A phenylalanine sits on a helix of the target, a helix-turn-helix protein from Pseudomonadota, with a tryptophan one turn away and charged side chains nearby. An 88-residue minibinder faces this patch with its second and third helices.

Target sequence: MVDFRDLATVKQVAVEAPFITEAKLRWWIFHAETNGLKPALIKIGGRVYIDRAEFNKWLEGQRMAPKALNDAA

Starting binder: MSENERILARIEELGEFTGPLGDRISDAADFLRNKKSNLTSEQIREIKAFVREGRRIARKERSERVKRKNLEMLRLLLELFNRQEAAQ

This is the structural model for those sequences.
Amino acid sequence: MVDFRDLATVKQVAVEAPFITEAKLRWWIFHAETNGLKPALIKIGGRVYIDRAEFNKWLEGQRMAPKALNDAA
Amino acid sequence: MSENERILARIEELGEFTGPLGDRISDAADFLRNKKSNLTSEQIREIKAFVREGRRIARKERSERVKRKNLEMLRLLLELFNRQEAAQ
């Protein structure tokens, strides 16, 4: 179920997440079928919105390695 | 208003009720509108490949209105893309 308070425009997410630009985020949206982002995208009236909660879940899925206890030298 | 801005506005104007293909064309146009730096070789190849495949898909569309919109949007996207490629 979507919470309307979690919906943001692409521009808002880019402002809130300073590690990305709007252009980069729109490139990810163009590739959403293959990069796993599509569940975070909601299209209303020809405009794409981002569900912040689903976007955060997608970000967590991008970890390059799981966290591990005491696995360093 | 620049020619790139006119092309983008036309794509946006056409982009209502254009199906999944039209949605992707709009996503690509929005990316190009927001790009601040040169397109990479990979981005160039991917957008050109998308336009070719998109034309193939659009020609099979049963709705003449959606088909015409999608084909015109693809033409405009390619024009925008060629203009940006030529500028770099």
């Amino acid at each position: 179920m979507v919470d309307f308070r979690d919906l943001a425009t692409v521009k808002q997410v880019a402002v809130e997440a300073p590690f990305i630009t709007e252009a980069k985020l729109r490139w990810w949206i163009f590739h959403a079928e293959t990069n796993g982002l599509k569940p975070a995208l909601i299209k209303i009236g020809g405009r794409v919105y981002i569900d912040r909660a689903e976007f955060n879940k997608w970000l967590e899925g991008q970890r390059m390695a799981p966290k591990a206890l005491n696995d360093a030298a | 208003m620049s020619e790139n801005e006119r092309i983008l506005a036309r794509i946006e104007e056409l982009g209502e009720f254009t199906g999944p293909l039209g949605d992707r064309i709009s996503d690509a146009a929005d990316f190009l509108r927001n790009k601040k730096s040169n397109l990479t070789s990979e981005q160039i190849r991917e957008i050109k490949a998308f336009v070719r495949e998109g034309r193939r898909i659009a020609r099979k569309e049963r709705s003449e209105r959606v088909k015409r919109k999608n084909l015109e949007m693809l033409r405009l996207l390619l024009e925008l893309f060629n203009r940006q490629e030529a500028a770099q």

Every structure and binding verdict here comes from computation, not from experiment. Each variant is made from, and compared with, the working design, meaning the best binder so far.

## Variant 1

What follows from swapping F to L at binder position 50, where the helix 3 ring rests against target F30? The predicted effect is strongly negative, and no reliable bound arrangement emerges. Leucine probably cannot replace the broad contact between two aromatic rings.

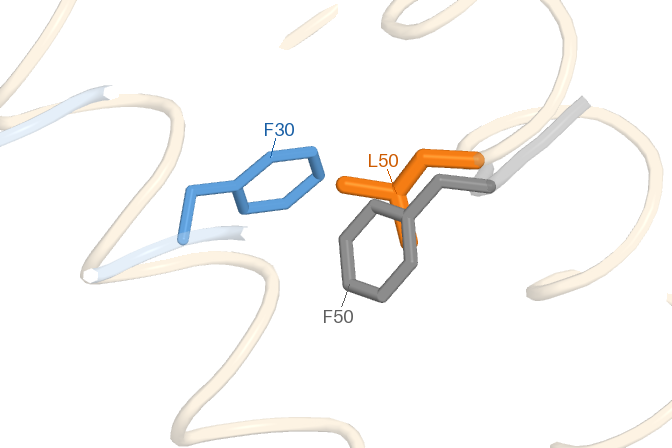
F to L at position 50 beside target F30, with the old side chain gray, the new one orange and the target blue. In every panel, a dashed line is a polar contact in that particular model; the text counts only contacts that most of the models share.

## Variant 2

On helix 2, binder D23 forms a salt bridge with target K43, while binder R24 touches target F30 and hydrogen-bonds to its backbone. How do D to E at position 23 and R to L at position 24 fare together?

Their predicted effect is strongly negative, leaving the binder's placement uncertain. A longer acid may misalign the bridge, and leucine's side chain cannot hydrogen-bond, but neither swap can be singled out.

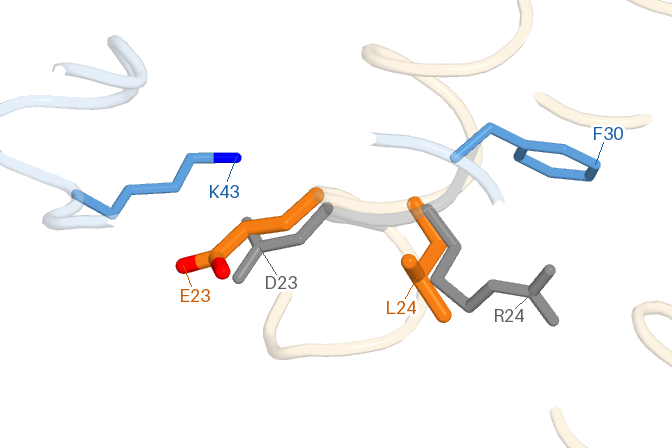
D to E at position 23 and R to L at position 24, overlaid on the earlier pose with target F30 and K43.

## Variant 3

What if D to Q at position 23, the partner of target K43, accompanies I to Y at position 47, which touches target W27? The pair has a large negative predicted effect and yields no trustworthy complex. Lost charge, crowding by tyrosine, or both could be responsible.

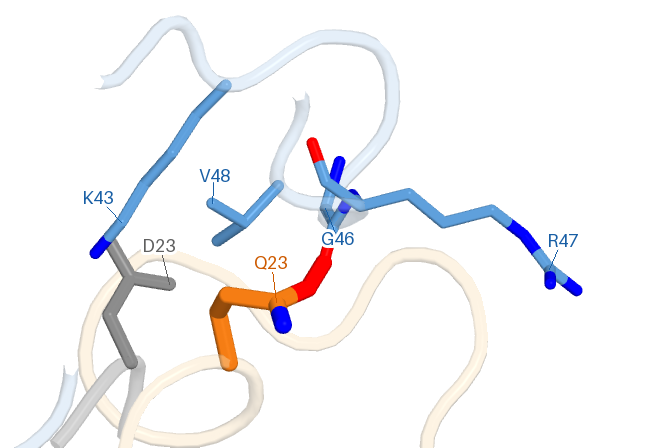
D to Q at position 23, with target K43, G46, R47 and V48.

## Variant 4

How does F to M at position 50 suit the spot against target F30? The predicted effect is negative. Methionine still reaches that ring, but a flexible chain probably matches it less well than phenylalanine does.

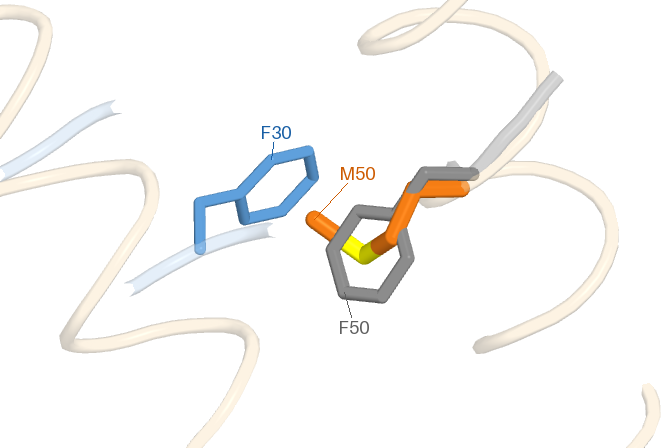
F to M at position 50, next to target F30.

## Variant 5

Binder F17, in a loop, and F81, on helix 4, make no lasting contact with the target. What comes of F to G at position 17 with F to V at position 81?

The predicted effect is positive, and both swaps enter the working design. Neither new residue holds a target contact, so the interface does not explain the gain, and their separate contributions are unknown.

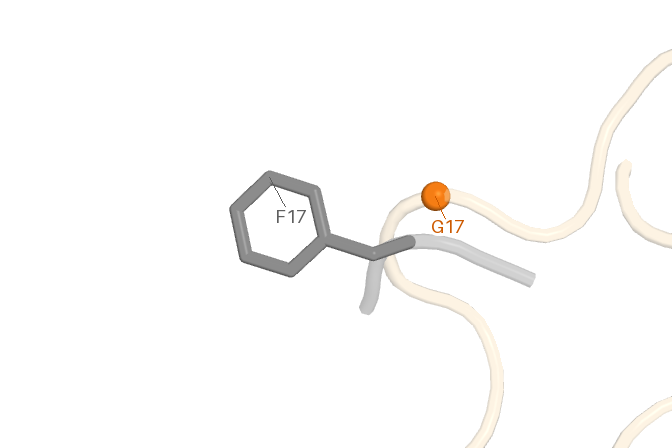
F to G at position 17, with no target residue near enough to show.

## Variant 6

Binder D30 forms a salt bridge with target R26, so what does D to T at position 30 do? It has a strongly negative predicted effect. Threonine still touches the arginine, but the bridge is gone, suggesting that charge matters here more than mere contact.

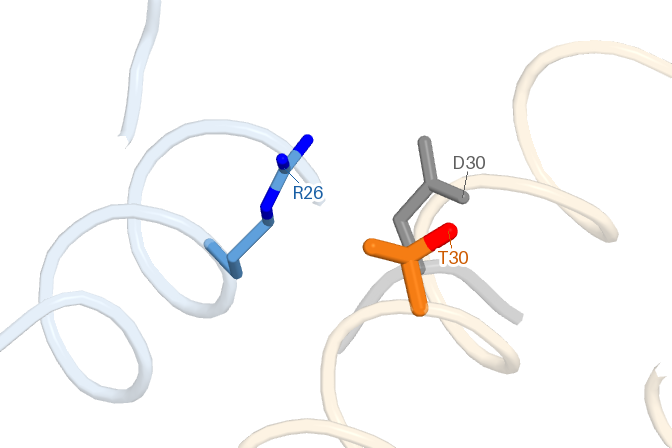
D to T at position 30, facing target R26.

## Variant 7

What happens with D to W at position 27, where the aspartate lies against target I29 and F30? Here the predicted effect is negative. Tryptophan keeps both neighbours, and binder I47 now reaches target F30 too. The large ring may fit awkwardly, though the contacts show no clear cause.

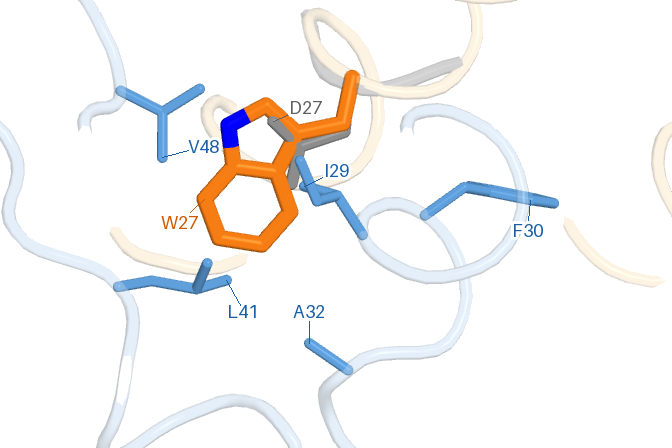
D to W at position 27, among target I29, F30, A32, L41 and V48.

## Variant 8

How does the design respond to D to W at position 23, which replaces the acid paired with target K43? The swap's predicted effect is negative. Tryptophan lies against the lysine and makes a backbone hydrogen bond with it, which apparently does not repay the lost salt bridge.

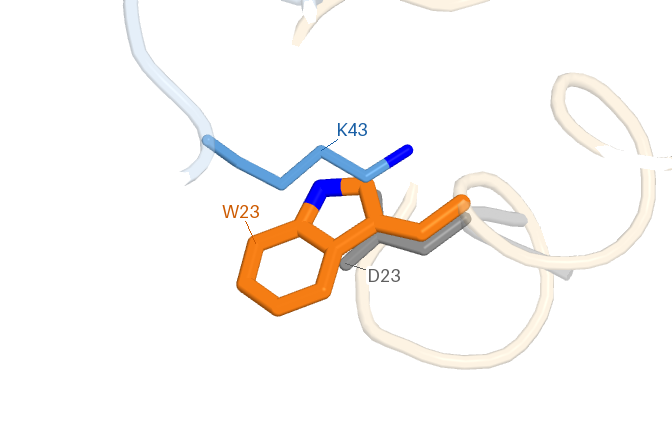
D to W at position 23, alongside target K43.

## Variant 9

Binder Q43, on helix 3, leans on target W27. What does Q to E at position 43 bring? A positive predicted effect carries this swap into the working design. Glutamate touches the same tryptophan, so no new contact accounts for the gain. Its charge may suit a site that includes basic residues.

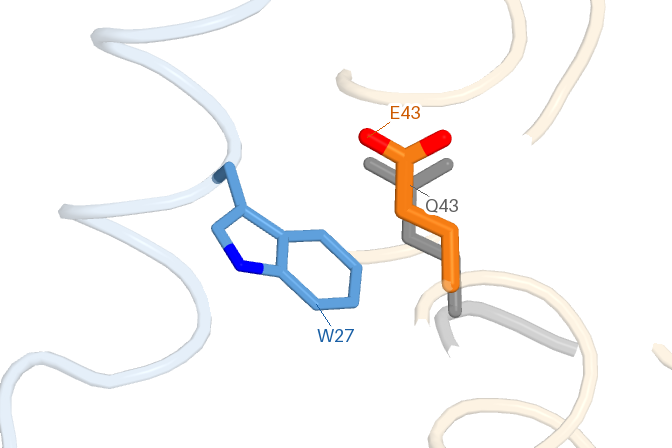
Q to E at position 43, against target W27.

## Variant 10

What is the result of F to W at position 50, changing the ring that meets target F30? The predicted effect is negative, and by a wide margin. The contact survives, so aromatic character alone seems insufficient, and phenylalanine's size and shape probably matter.

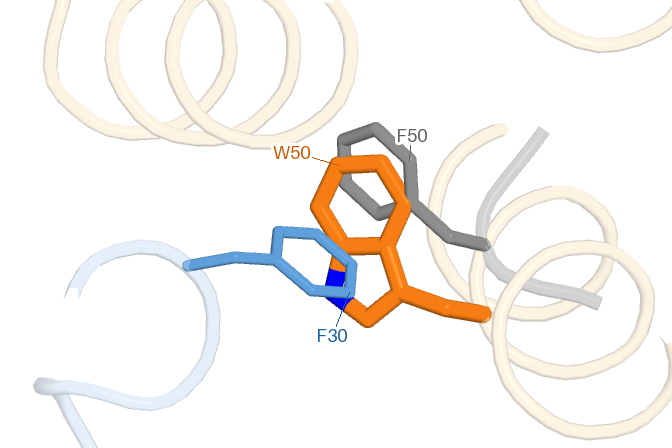
F to W at position 50, with target F30.

## Variant 11

In the present working design, how does F to M at position 50 fare opposite target F30? Once again the predicted effect is negative. Methionine touches the target ring and binder I47 joins it, yet these two nonaromatic chains apparently cannot stand in for phenylalanine.

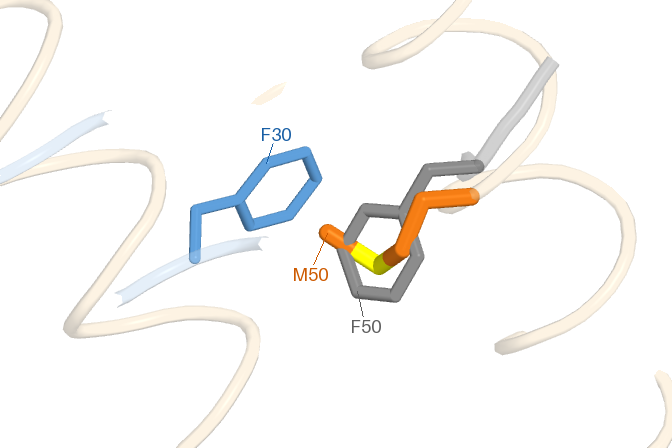
F to M at position 50, shown by target F30.

## Variant 12

Binder N34 touches target E22 and A23, while binder E46 touches target W27 and hydrogen-bonds to target H31. What follows from N to L at position 34 plus E to Y at position 46?

Together they have a strongly negative predicted effect. Both keep the old contacts, with leucine adding target R26 and tyrosine lying against target F30 and H31, while binder R24 loses its hydrogen bond to the target backbone. Extra bulk or lost charge may be the cost, but the swaps cannot be separated.

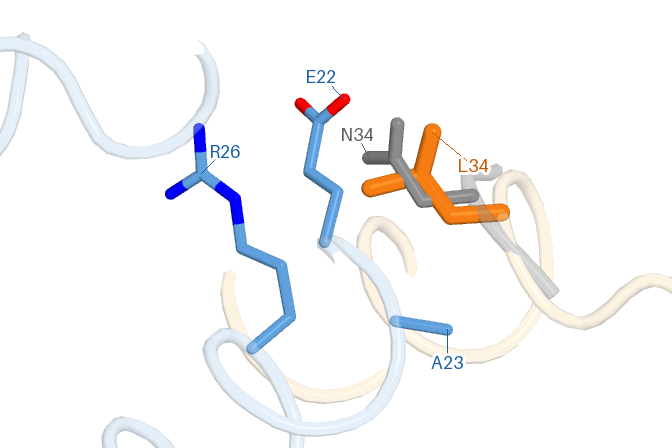
N to L at position 34, near target E22, A23 and R26.

## Variant 13

What about N to V at position 34 alone, at the spot touching target E22 and A23? The predicted effect is positive, and valine joins the working design.

It keeps both neighbours, and its compact nonpolar side chain plausibly suits the target alanine. Binder R24 loses its hydrogen bond to the backbone of target F30 here too, so that bond appears dispensable.

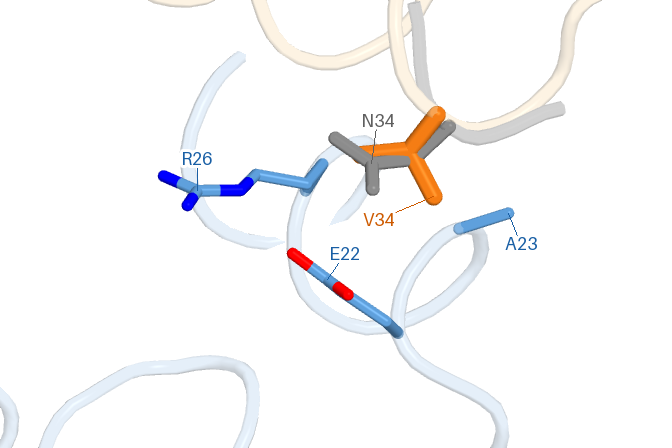
N to V at position 34, with target E22, A23 and R26.

## Variant 14

How does D to A at position 27 play out, shortening the side chain that meets target I29 and F30? The predicted effect is roughly neutral, and the working design keeps aspartate.

Alanine retains both contacts, suggesting that the acid is not essential. Elsewhere, binder E12 gains a salt bridge with target R47, and binder D23 no longer nestles against target K43.

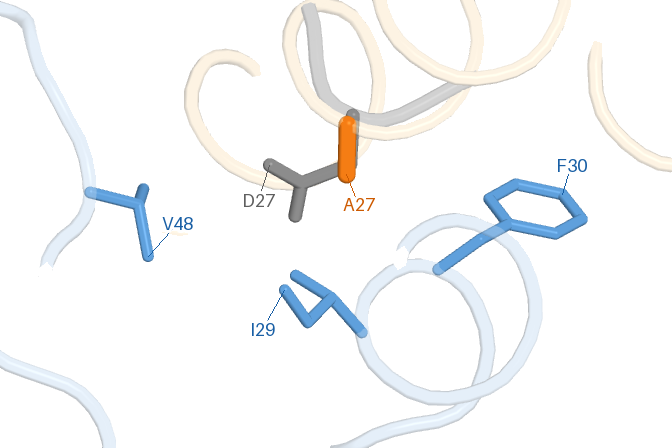
D to A at position 27, beside target I29, F30 and V48.

## Variant 15

Binder E3, on helix 1, has no persistent target contact. What does E to I at position 3 do? The predicted effect is negligible, and the swap is not kept. Isoleucine also stays clear of the target, which probably explains the indifference.

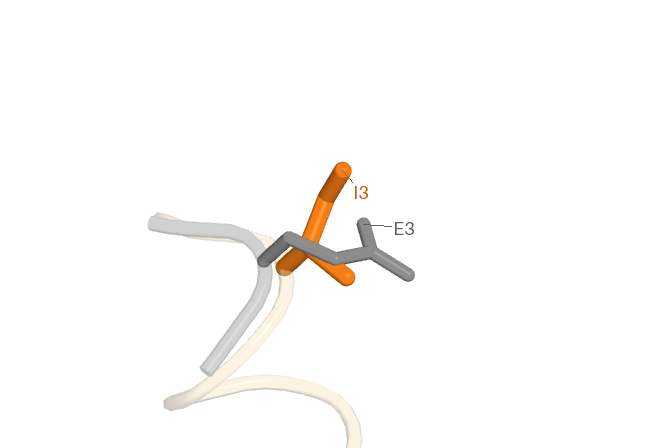
E to I at position 3, with no target residue within drawing range.

## Variant 16

Binder V34 meets target E22 and A23, and binder I47 meets target W27. How do V to M at position 34 and I to L at position 47 perform?

Their joint predicted effect is negative. The old contacts remain, while methionine adds target R26 and leucine adds target F30. Touching more residues need not mean fitting better, although either swap could be the cause.

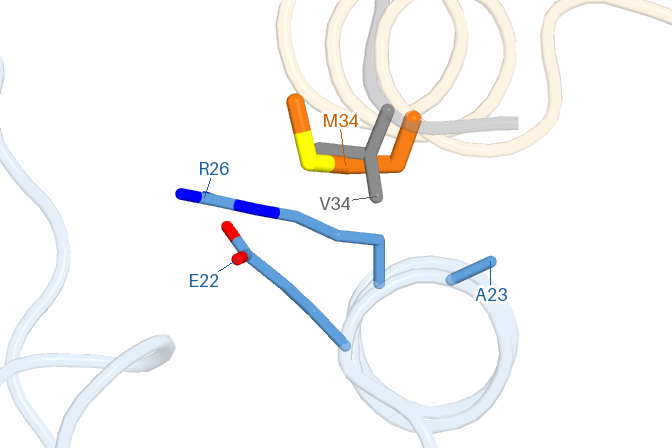
V to M at position 34, facing target E22, A23 and R26.

## Variant 17

Binder A28 sits against target F30, and binder F31 spans target A23, R26 and W27. What results from A to S at position 28 with F to L at position 31?

The predicted effect is strongly negative. Serine still meets target F30, while leucine trades target A23 for F30. Other contacts shift too: binder I47 moves from target W27 to F30, binder D27 leaves target F30, and binder K35 leaves target A23. The interface seems to settle differently, whether from the missing ring, the added hydroxyl or both.

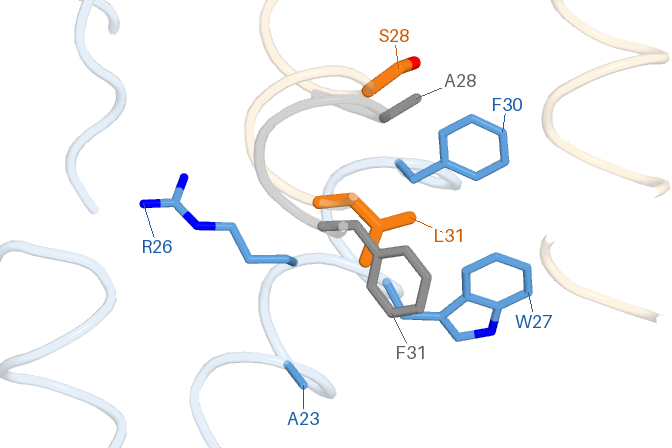
A to S at position 28 and F to L at position 31, with target A23, R26, W27 and F30.

## What the predictions favor

Variant 13 is the best overall, with a large positive predicted effect relative to the start and a confidently modelled interface. It carries F to G at position 17, N to V at position 34, Q to E at position 43 and F to V at position 81.

Final binder: MSENERILARIEELGEGTGPLGDRISDAADFLRVKKSNLTSEEIREIKAFVREGRRIARKERSERVKRKNLEMLRLLLELVNRQEAAQ

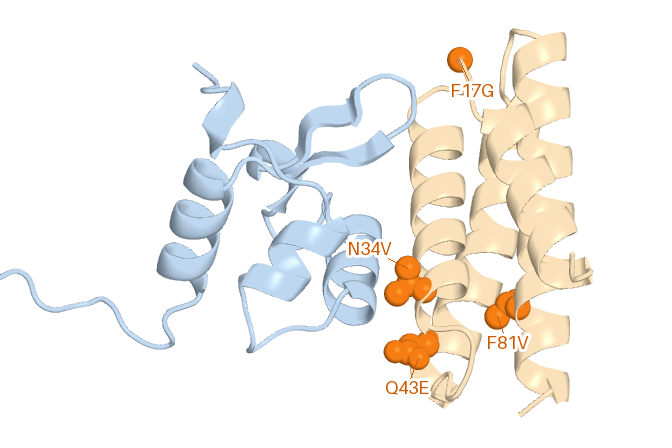
The whole final complex, with the target pale blue, the binder pale orange and side chains that differ from the start as orange spheres.

The predictions favor a closely fitted cover for target F30 and W27. At binder position 50, phenylalanine is preferred to leucine, methionine and tryptophan. Binder A28, F31 and I47 complete the cover, and binder E46 hydrogen-bonds to target H31, though support for keeping these four comes only from paired swaps.

Around that centre, the models favor aspartates at binder positions 23 and 30 to pair with target K43 and R26, glutamate at position 43 beside target W27, and compact valine at position 34 against target E22 and A23. Binder position 27 accepts a small residue, either aspartate or alanine. For predicted binding, the changes to avoid are removing either aspartate salt bridge, replacing the ring at position 50 and adding bulk merely to touch more of the target.